Interviewer: The target is a bacterial cupin type-2 domain-containing protein.

Target sequence: MSVFNNLLTCQLQGVKGTEVVVSHVTVPPNTTLPKHWHPGEEFAYILDGSLVLCQENEPEMVFKKGDACVVPWKKIHTVMTRDENVTILVFRVHEQGQPERVLVE

Starting minibinder: QNNMSVDDLFKEMEKLMKKMSPKQRKNAQQLYNTVKESVDYYKELYKNDPKKAEQKGKIIAKIAIGVMLMQLGPEKGLKLFMKLLKSSQ

Structure prediction before any mutation:
């Protein structure tokens, strides 16, 4: 079962309406998350395990413990796991009043 | 308060990338390119509010720097992120 634990939401005083959301995310093995996009950039640091990032019109990319990646805003993507789980520290730039993510079928 | 310009922050990213292994640098280059694209987008999106464009560019560049520092040493990256988050509250 994937777990999305919100650690912190920081309101940015110098940029009204913009916040940074920090999350600790765990995805079990052999899992494909729903395809989606964000109205904001999403940075990730792999704490443990590995994931496969699938971005629209891009080749698959594998990220492992100690790797960093970023998904540009509005880029349609998903995350998959293979034989091992992944634990991720996620930093997402978010505009207040916008959805956290928009699912794509 | 950080007085570094967005351009100064990109130069900082370049300095960090020089300290990286080839694999780390490949990851960091993607961070750098994405931040640059976002900065250009913010300039157009907020062309009537250049202060907001500048501040949003600084924030994403600072996050990228923090993540790059985590690649070089997770303790340093975490310290920078905590400092950024505290100054934003």
């Amino acid at each position: 079962m994937s777990v999305f634990n919100n650690l912190l939401t920081c309101q940015l005083q110098g940029v009204k309406g913009t916040e940074v959301v920090v999350s600790h995310v765990t995805v079990p093995p052999n899992t494909t998350l729903p395809k989606h996009w964000h109205p904001g950039e999403e940075f990730a640091y792999i704490l443990d395990g590995s994931l496969v990032l699938c971005q629209e019109n891009e080749p698959e990319m594998v990220f492992k413990k100690g790797d960093a990646c970023v998904v540009p805003w509005k880029k349609i993507h998903t995350v998959m796991t293979r034989d091992e789980n992944v634990t991720i520290l996620v930093f997402r730039v978010h505009e207040q009043g916008q959805p956290e993510r928009v699912l794509v079928e | 308060q950080n007085n570094m310009s967005v351009d100064d922050l990109f130069k900082e990213m370049e300095k960090l990338m020089k300290k990286m292994s080839p694999k780390q640098r490949k990851n960091a280059q993607q961070l750098y390119n994405t931040v640059k694209e976002s900065v250009d987008y913010y300039k157009e999106l907020y062309k009537n509010d250049p202060k907001k464009a500048e501040q949003k560019g600084k924030i994403i560049a600072k996050i990228a720097i923090g993540v790059m520092l985590m690649q070089l040493g997770p303790e340093k990256g975490l310290k920078l992120f905590m400092k950024l988050l505290k100054s934003s509250q």

All structures and outcomes here are computed predictions, untested by experiment.

The first round is F81W/S88H. What happens?

Designer: Predicted binding is reduced. In the binder's fourth helix, Phe81 rests on target Phe91, while Ser88 touches target Leu12 and forms a backbone hydrogen bond with target Gln13. Neither replacement keeps a steady contact. The larger rings may fit poorly, though their effects cannot be separated. The starting design stays.

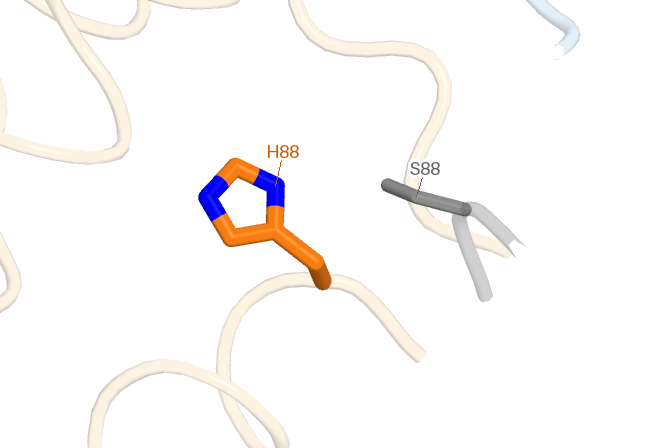
S88H, with the old binder overlaid on the new pose, the old side chain gray and the new one orange; no target residue (blue in close-ups) is near enough to draw. Dashes in these pictures mark polar contacts in a single prediction; the text counts only contacts that most of the models share.

Interviewer: What about L31W/F81W?

Designer: Predicted affinity decreases sharply, and no reliable binding pose emerges. Leu31, in the binder's second helix, normally nestles against target Phe43, Ala68, Cys69 and Val70. Tryptophan may be too bulky there, but Trp81 is also present, so the blame is uncertain. Both edits are dropped.

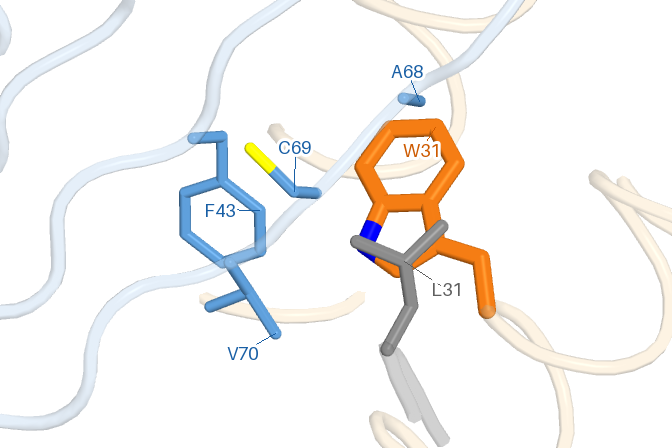
L31W beside target Phe43, Ala68, Cys69 and Val70.

Interviewer: How does I60M/L85Q fare?

Designer: The modelled interaction gets much weaker, with no dependable pose, so the starting design remains. Binder Ile60, in the third helix, originally touches target Glu41, and binder Leu85, in the fourth, covers target Cys10 and Val20. A polar glutamine on that hydrophobic patch is a plausible cost, though methionine may contribute.

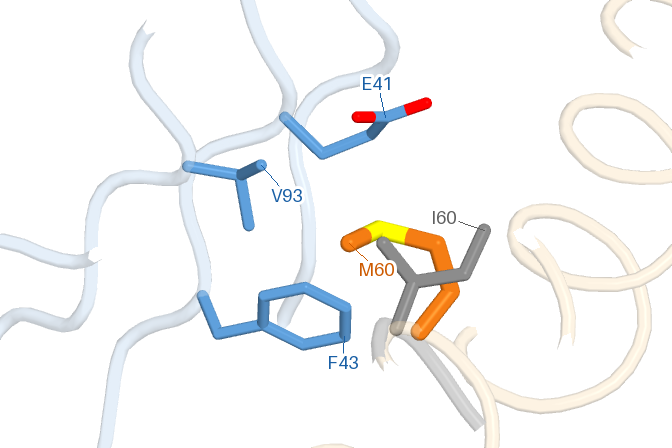
I60M with target Glu41, Phe43 and Val93.

Interviewer: And K52Y/I63R?

Designer: This pair is expected to reduce affinity greatly, and it is set aside. The complex cannot be placed with confidence. In the binder's third helix, Lys52 lies against target Val15, and Ile63 against target Val20, Phe43 and Phe91. Burying arginine's charge among those nonpolar residues is probably costly, although it is not tested alone.

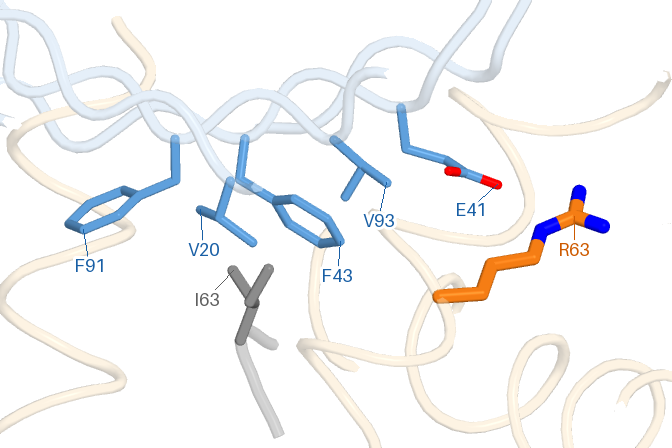
I63R overlaid on the earlier design's pose, with target Val20, Glu41, Phe43, Phe91 and Val93.

Interviewer: What does Q71N/L85A do?

Designer: Predicted binding is severely reduced, again without a trustworthy pose. Both edits shorten a binder side chain, so asparagine may fall short of target Ala68, which Gln71 reaches from the third helix, and alanine may leave target Cys10 and Val20 uncovered. Neither is kept.

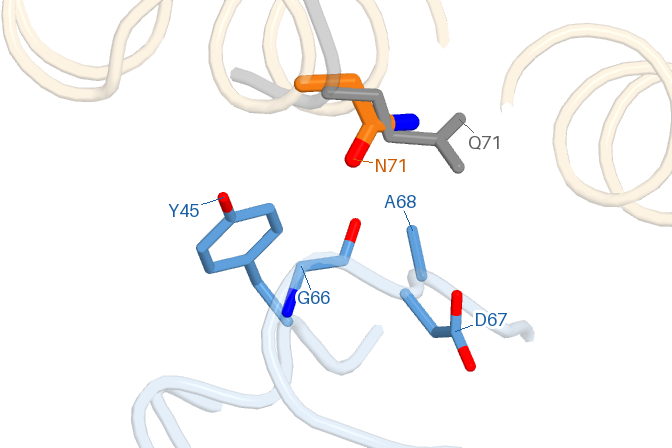
Q71N near target Tyr45, Gly66, Asp67 and Ala68.

Interviewer: Next comes S88M.

Designer: Predicted affinity increases substantially, making this the best design so far. Binder Met88 keeps serine's contact with target Leu12 and its backbone hydrogen bond to target Gln13. A longer, flexible, nonpolar side chain probably covers that leucine better. Contacts shift elsewhere too: binder Asn27 gains a hydrogen bond to the backbone of target Ala68, while binder Lys23 loses its salt bridge to target Asp67.

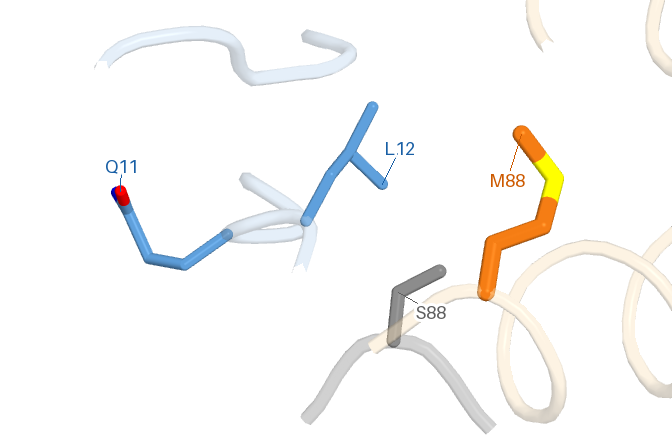
S88M alongside target Gln11 and Leu12.

Interviewer: With Met88 in place, what about N27D?

Designer: The modelled interaction gets weaker. Asn27, in the binder's second helix, sits against target Asp67. Aspartate preserves the hydrogen bond to the backbone of target Ala68 but brings two negative charges together. That repulsion likely outweighs the return of binder Lys23's salt bridge, so Asn27 stays.

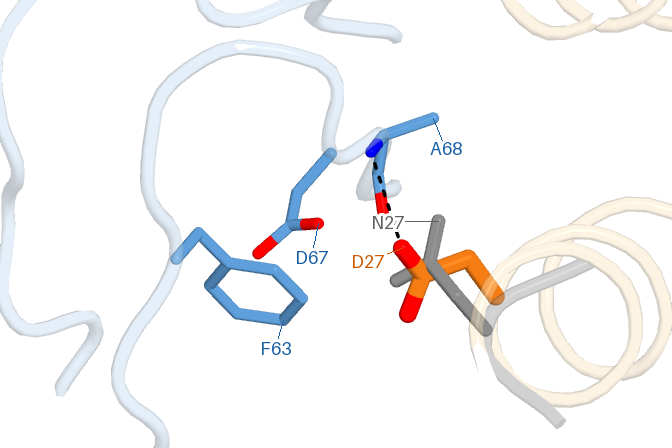
N27D with target Phe63, Asp67 and Ala68.

Interviewer: How does Q30M/K52F compare?

Designer: It is superior by the score and becomes the best design so far. In the binder's second helix, Gln30 touches only target Met61, whereas Met30 also reaches target Phe63. Binder Lys52 has no steady contact by this stage, but Phe52 settles on target Val15. Both edits add hydrophobic contact, and either could explain the gain.

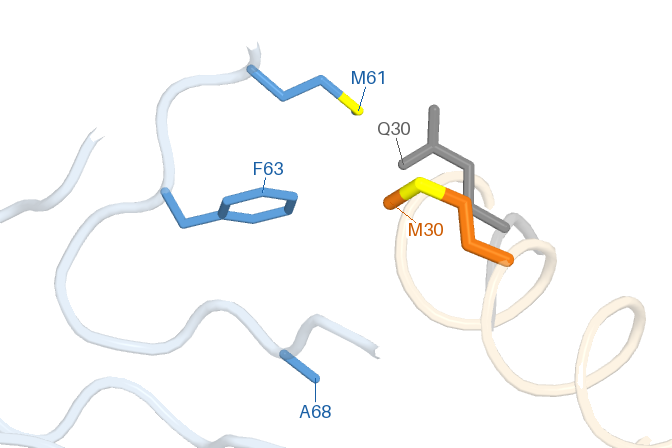
Q30M next to target Met61, Phe63 and Ala68.

Interviewer: What follows from F52V/Q71M?

Designer: Predicted affinity decreases steeply, so neither edit is carried forward. Binder Val52 loses target Val15, presumably through shorter reach. Binder Met71 keeps target Ala68 and adds target Tyr45, but lacks glutamine's hydrogen-bonding amide. Binder Leu31 also slips off target Ala68 and Cys69, so an added contact can accompany a poorer overall fit.

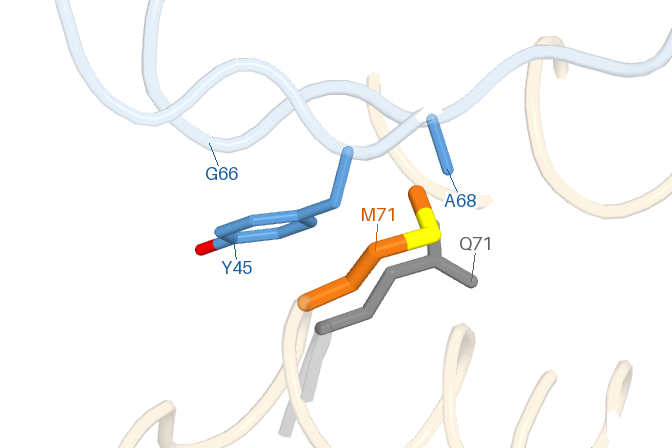
Q71M with target Tyr45, Gly66 and Ala68.

Interviewer: And M82N?

Designer: That edit is expected to reduce affinity. Met82, in the binder's fourth helix, leans on target Phe91, and the shorter, polar asparagine has no lasting contact. Binder Pro74, Leu78 and Leu85 also lose touch with target Tyr45, Leu89 and Val20, respectively, suggesting that methionine helps seat the helix. It stays.

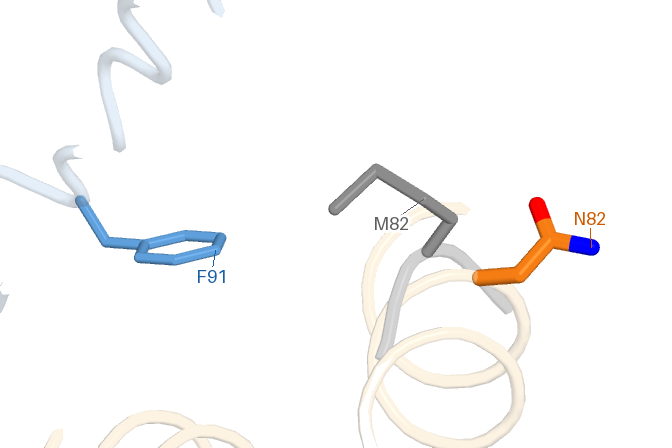
M82N near target Phe91.

Interviewer: What happens with F52K/L85F?

Designer: Predicted binding is essentially unchanged. Binder Lys52 touches target Val15, forms a salt bridge with target Glu95 and hydrogen-bonds to the backbone of target Lys16. Binder Phe85 extends leucine's contacts with target Val20 and Phe91 to target Leu8, Cys10 and Val22. However, binder Lys56 and Ile59 come off target Val15, so gains and losses may cancel. The best design so far stands.

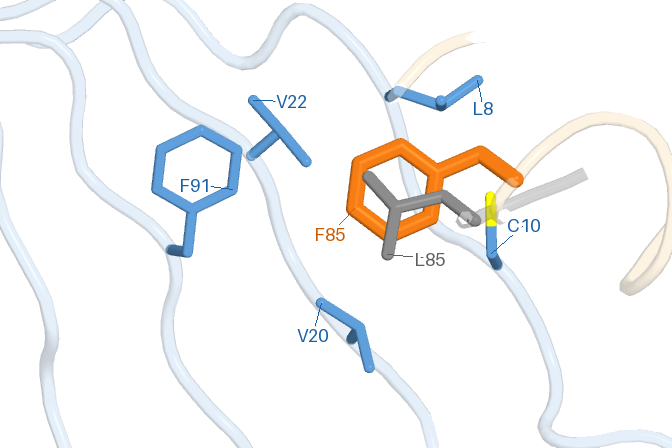
L85F among target Leu8, Cys10, Val20, Val22 and Phe91.

Interviewer: How about I60L/I63V?

Designer: Predicted affinity holds about level, and the pair is not adopted. Like the isoleucines they replace, binder Leu60 touches target Glu41 and Phe43, and binder Val63 touches target Val20 and Phe43. This surface seems to tolerate modest changes of shape when the side chains remain hydrophobic.

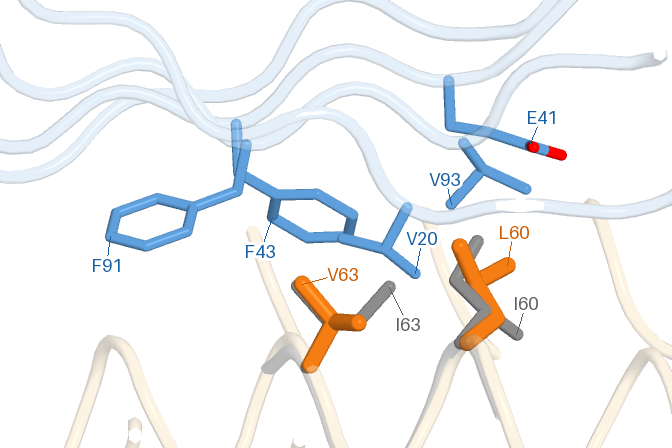
I63V and I60L with target Val20, Glu41, Phe43, Phe91 and Val93.

Interviewer: What does M30Q/M88S do?

Designer: It is far inferior by the score, so both methionines stay. Binder Gln30 gives up target Phe63. Binder Ser88 keeps the backbone bond with target Gln13 but loses target Leu12, and other fourth-helix contacts disappear too. This fits the earlier gain from Met88 alone, though it leaves Met30's share unknown.

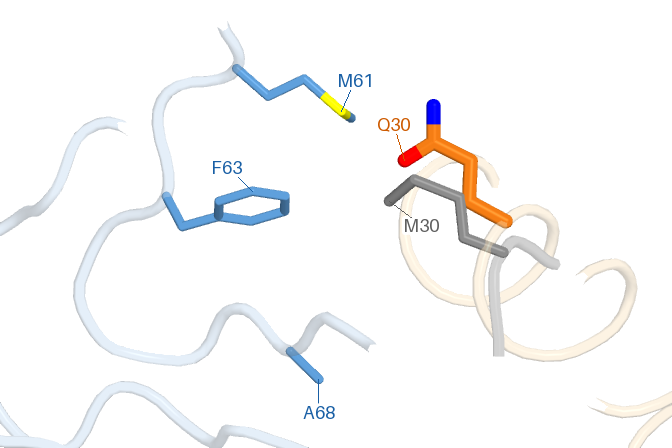
M30Q beside target Met61, Phe63 and Ala68.

Interviewer: And I60L by itself?

Designer: The modelled interaction is about as strong as before. Binder Leu60 retains target Glu41 and Phe43 and adds target Val93, while binder Ala64 loses target Phe43. The two isomers appear interchangeable here, and Ile60 is retained.

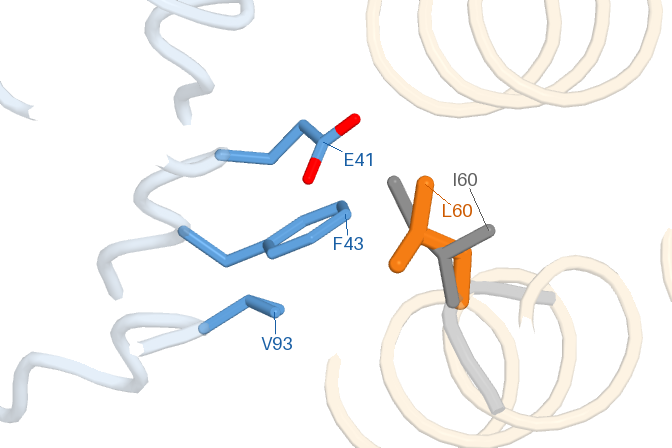
I60L with target Glu41, Phe43 and Val93.

Interviewer: Where does I59V/F81V lead?

Designer: Predicted binding is improved, giving a new best design so far. In the binder's third helix, Val59 only grazes target Leu12 and Val15, which isoleucine contacts more fully. Binder Val81 still reaches target Phe91. Smaller side chains might let the helices settle differently, but the contacts do not clearly explain the gain or assign it to either edit.

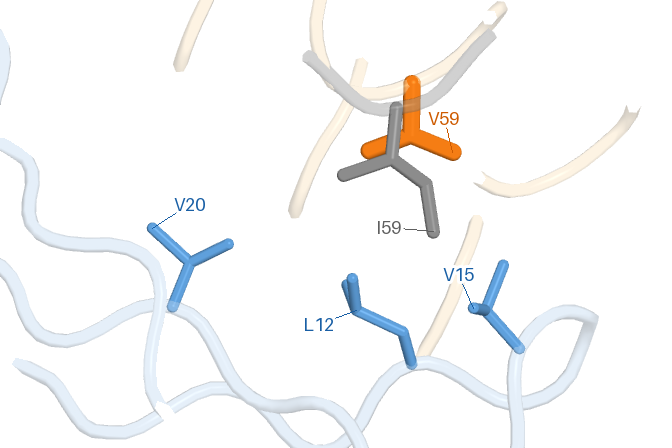
I59V near target Leu12, Val15 and Val20.

Interviewer: What about K23R?

Designer: Predicted affinity hardly moves, so Lys23 stays. In the binder's second helix, either residue forms a salt bridge with target Asp67 and a hydrogen bond to the backbone of target Val62. Arginine also touches target Lys64, where the nearby like charge may offset the extra contact.

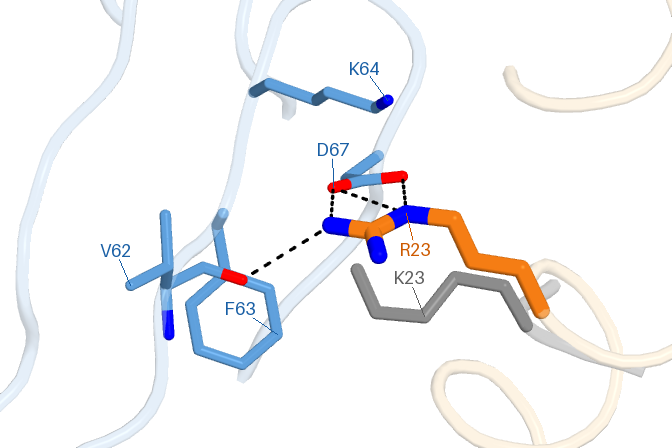
K23R with target Val62, Phe63, Lys64 and Asp67.

Interviewer: And E37D/L85H?

Designer: The modelled interaction gets much weaker, and both edits are discarded. Glu37, in the binder's second helix, only brushes target Pro72, and aspartate has no steady contact. Binder His85 loses leucine's hold on target Cys10 and Val20. That looks like the larger loss, since histidine is more polar, but the pairing prevents certainty.

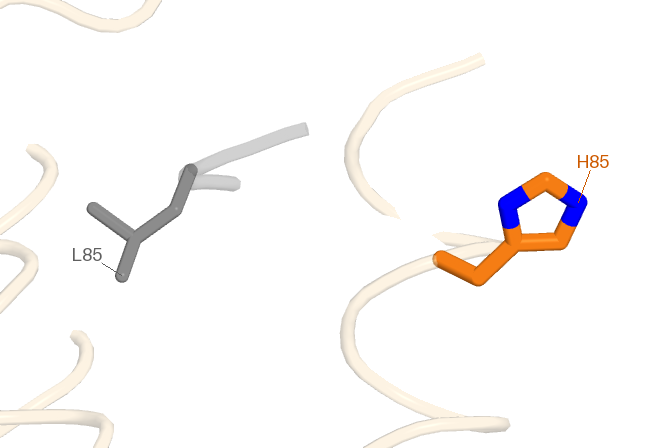
L85H, with the old binder overlaid on the new pose and no target residue close enough to draw.

Interviewer: Which design is best overall?

Designer: The one carrying Q30M/K52F/I59V/F81V/S88M. Its predicted binding is greatly improved over the start, and its interface is modelled with confidence.

Final minibinder: QNNMSVDDLFKEMEKLMKKMSPKQRKNAQMLYNTVKESVDYYKELYKNDPKFAEQKGKVIAKIAIGVMLMQLGPEKGLKLVMKLLKSMQ

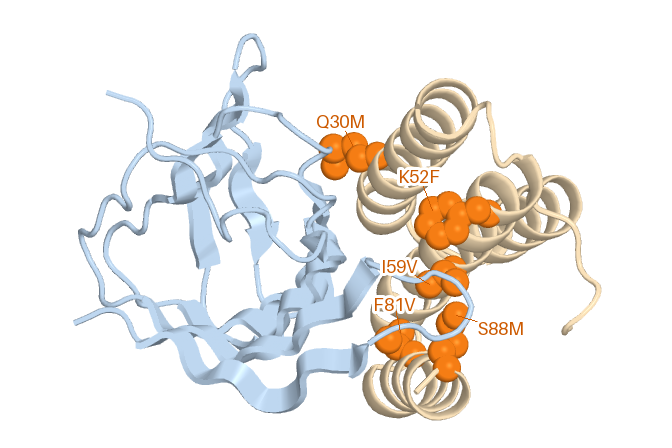
The whole final complex, with the target pale blue, the binder pale orange and side chains that differ from the start as orange spheres.

Interviewer: What does this target want from a binder?

Designer: The predictions favor broad hydrophobic coverage of its strands. Binder Leu31, Val35, Ile63, Ala64 and Val67 gather around target Phe43, while binder Met70, Leu78 and Val81 meet target Phe91. Aliphatic side chains suit binder positions 60 and 63. Position 85 appears to need a sizeable nonpolar residue, leucine or perhaps phenylalanine, over target Cys10 and Val20.

Toward the edges, the clearest gain comes from binder Met88 on target Leu12. Binder Met30 against target Met61 and Phe63, and binder Phe52 on target Val15, are favored as a pair, as are the binder's valines at 59 and 81. Methionine is preferred to asparagine at binder position 82.

On the polar side, the predictions favor a positive residue at binder position 23 and neutral Asn27 near target Asp67. The best design also keeps binder Ser38 and Tyr42 bonded to target Glu41, binder Lys56 paired with target Glu95, and binder Gln71 bonded to the backbone of target Ala68.

They disfavor a negative charge at binder position 27. With less certainty, because these edits come in pairs, they also argue against tryptophan at 31 or 81, arginine at 63, replacing Gln71, and small or polar residues at 85.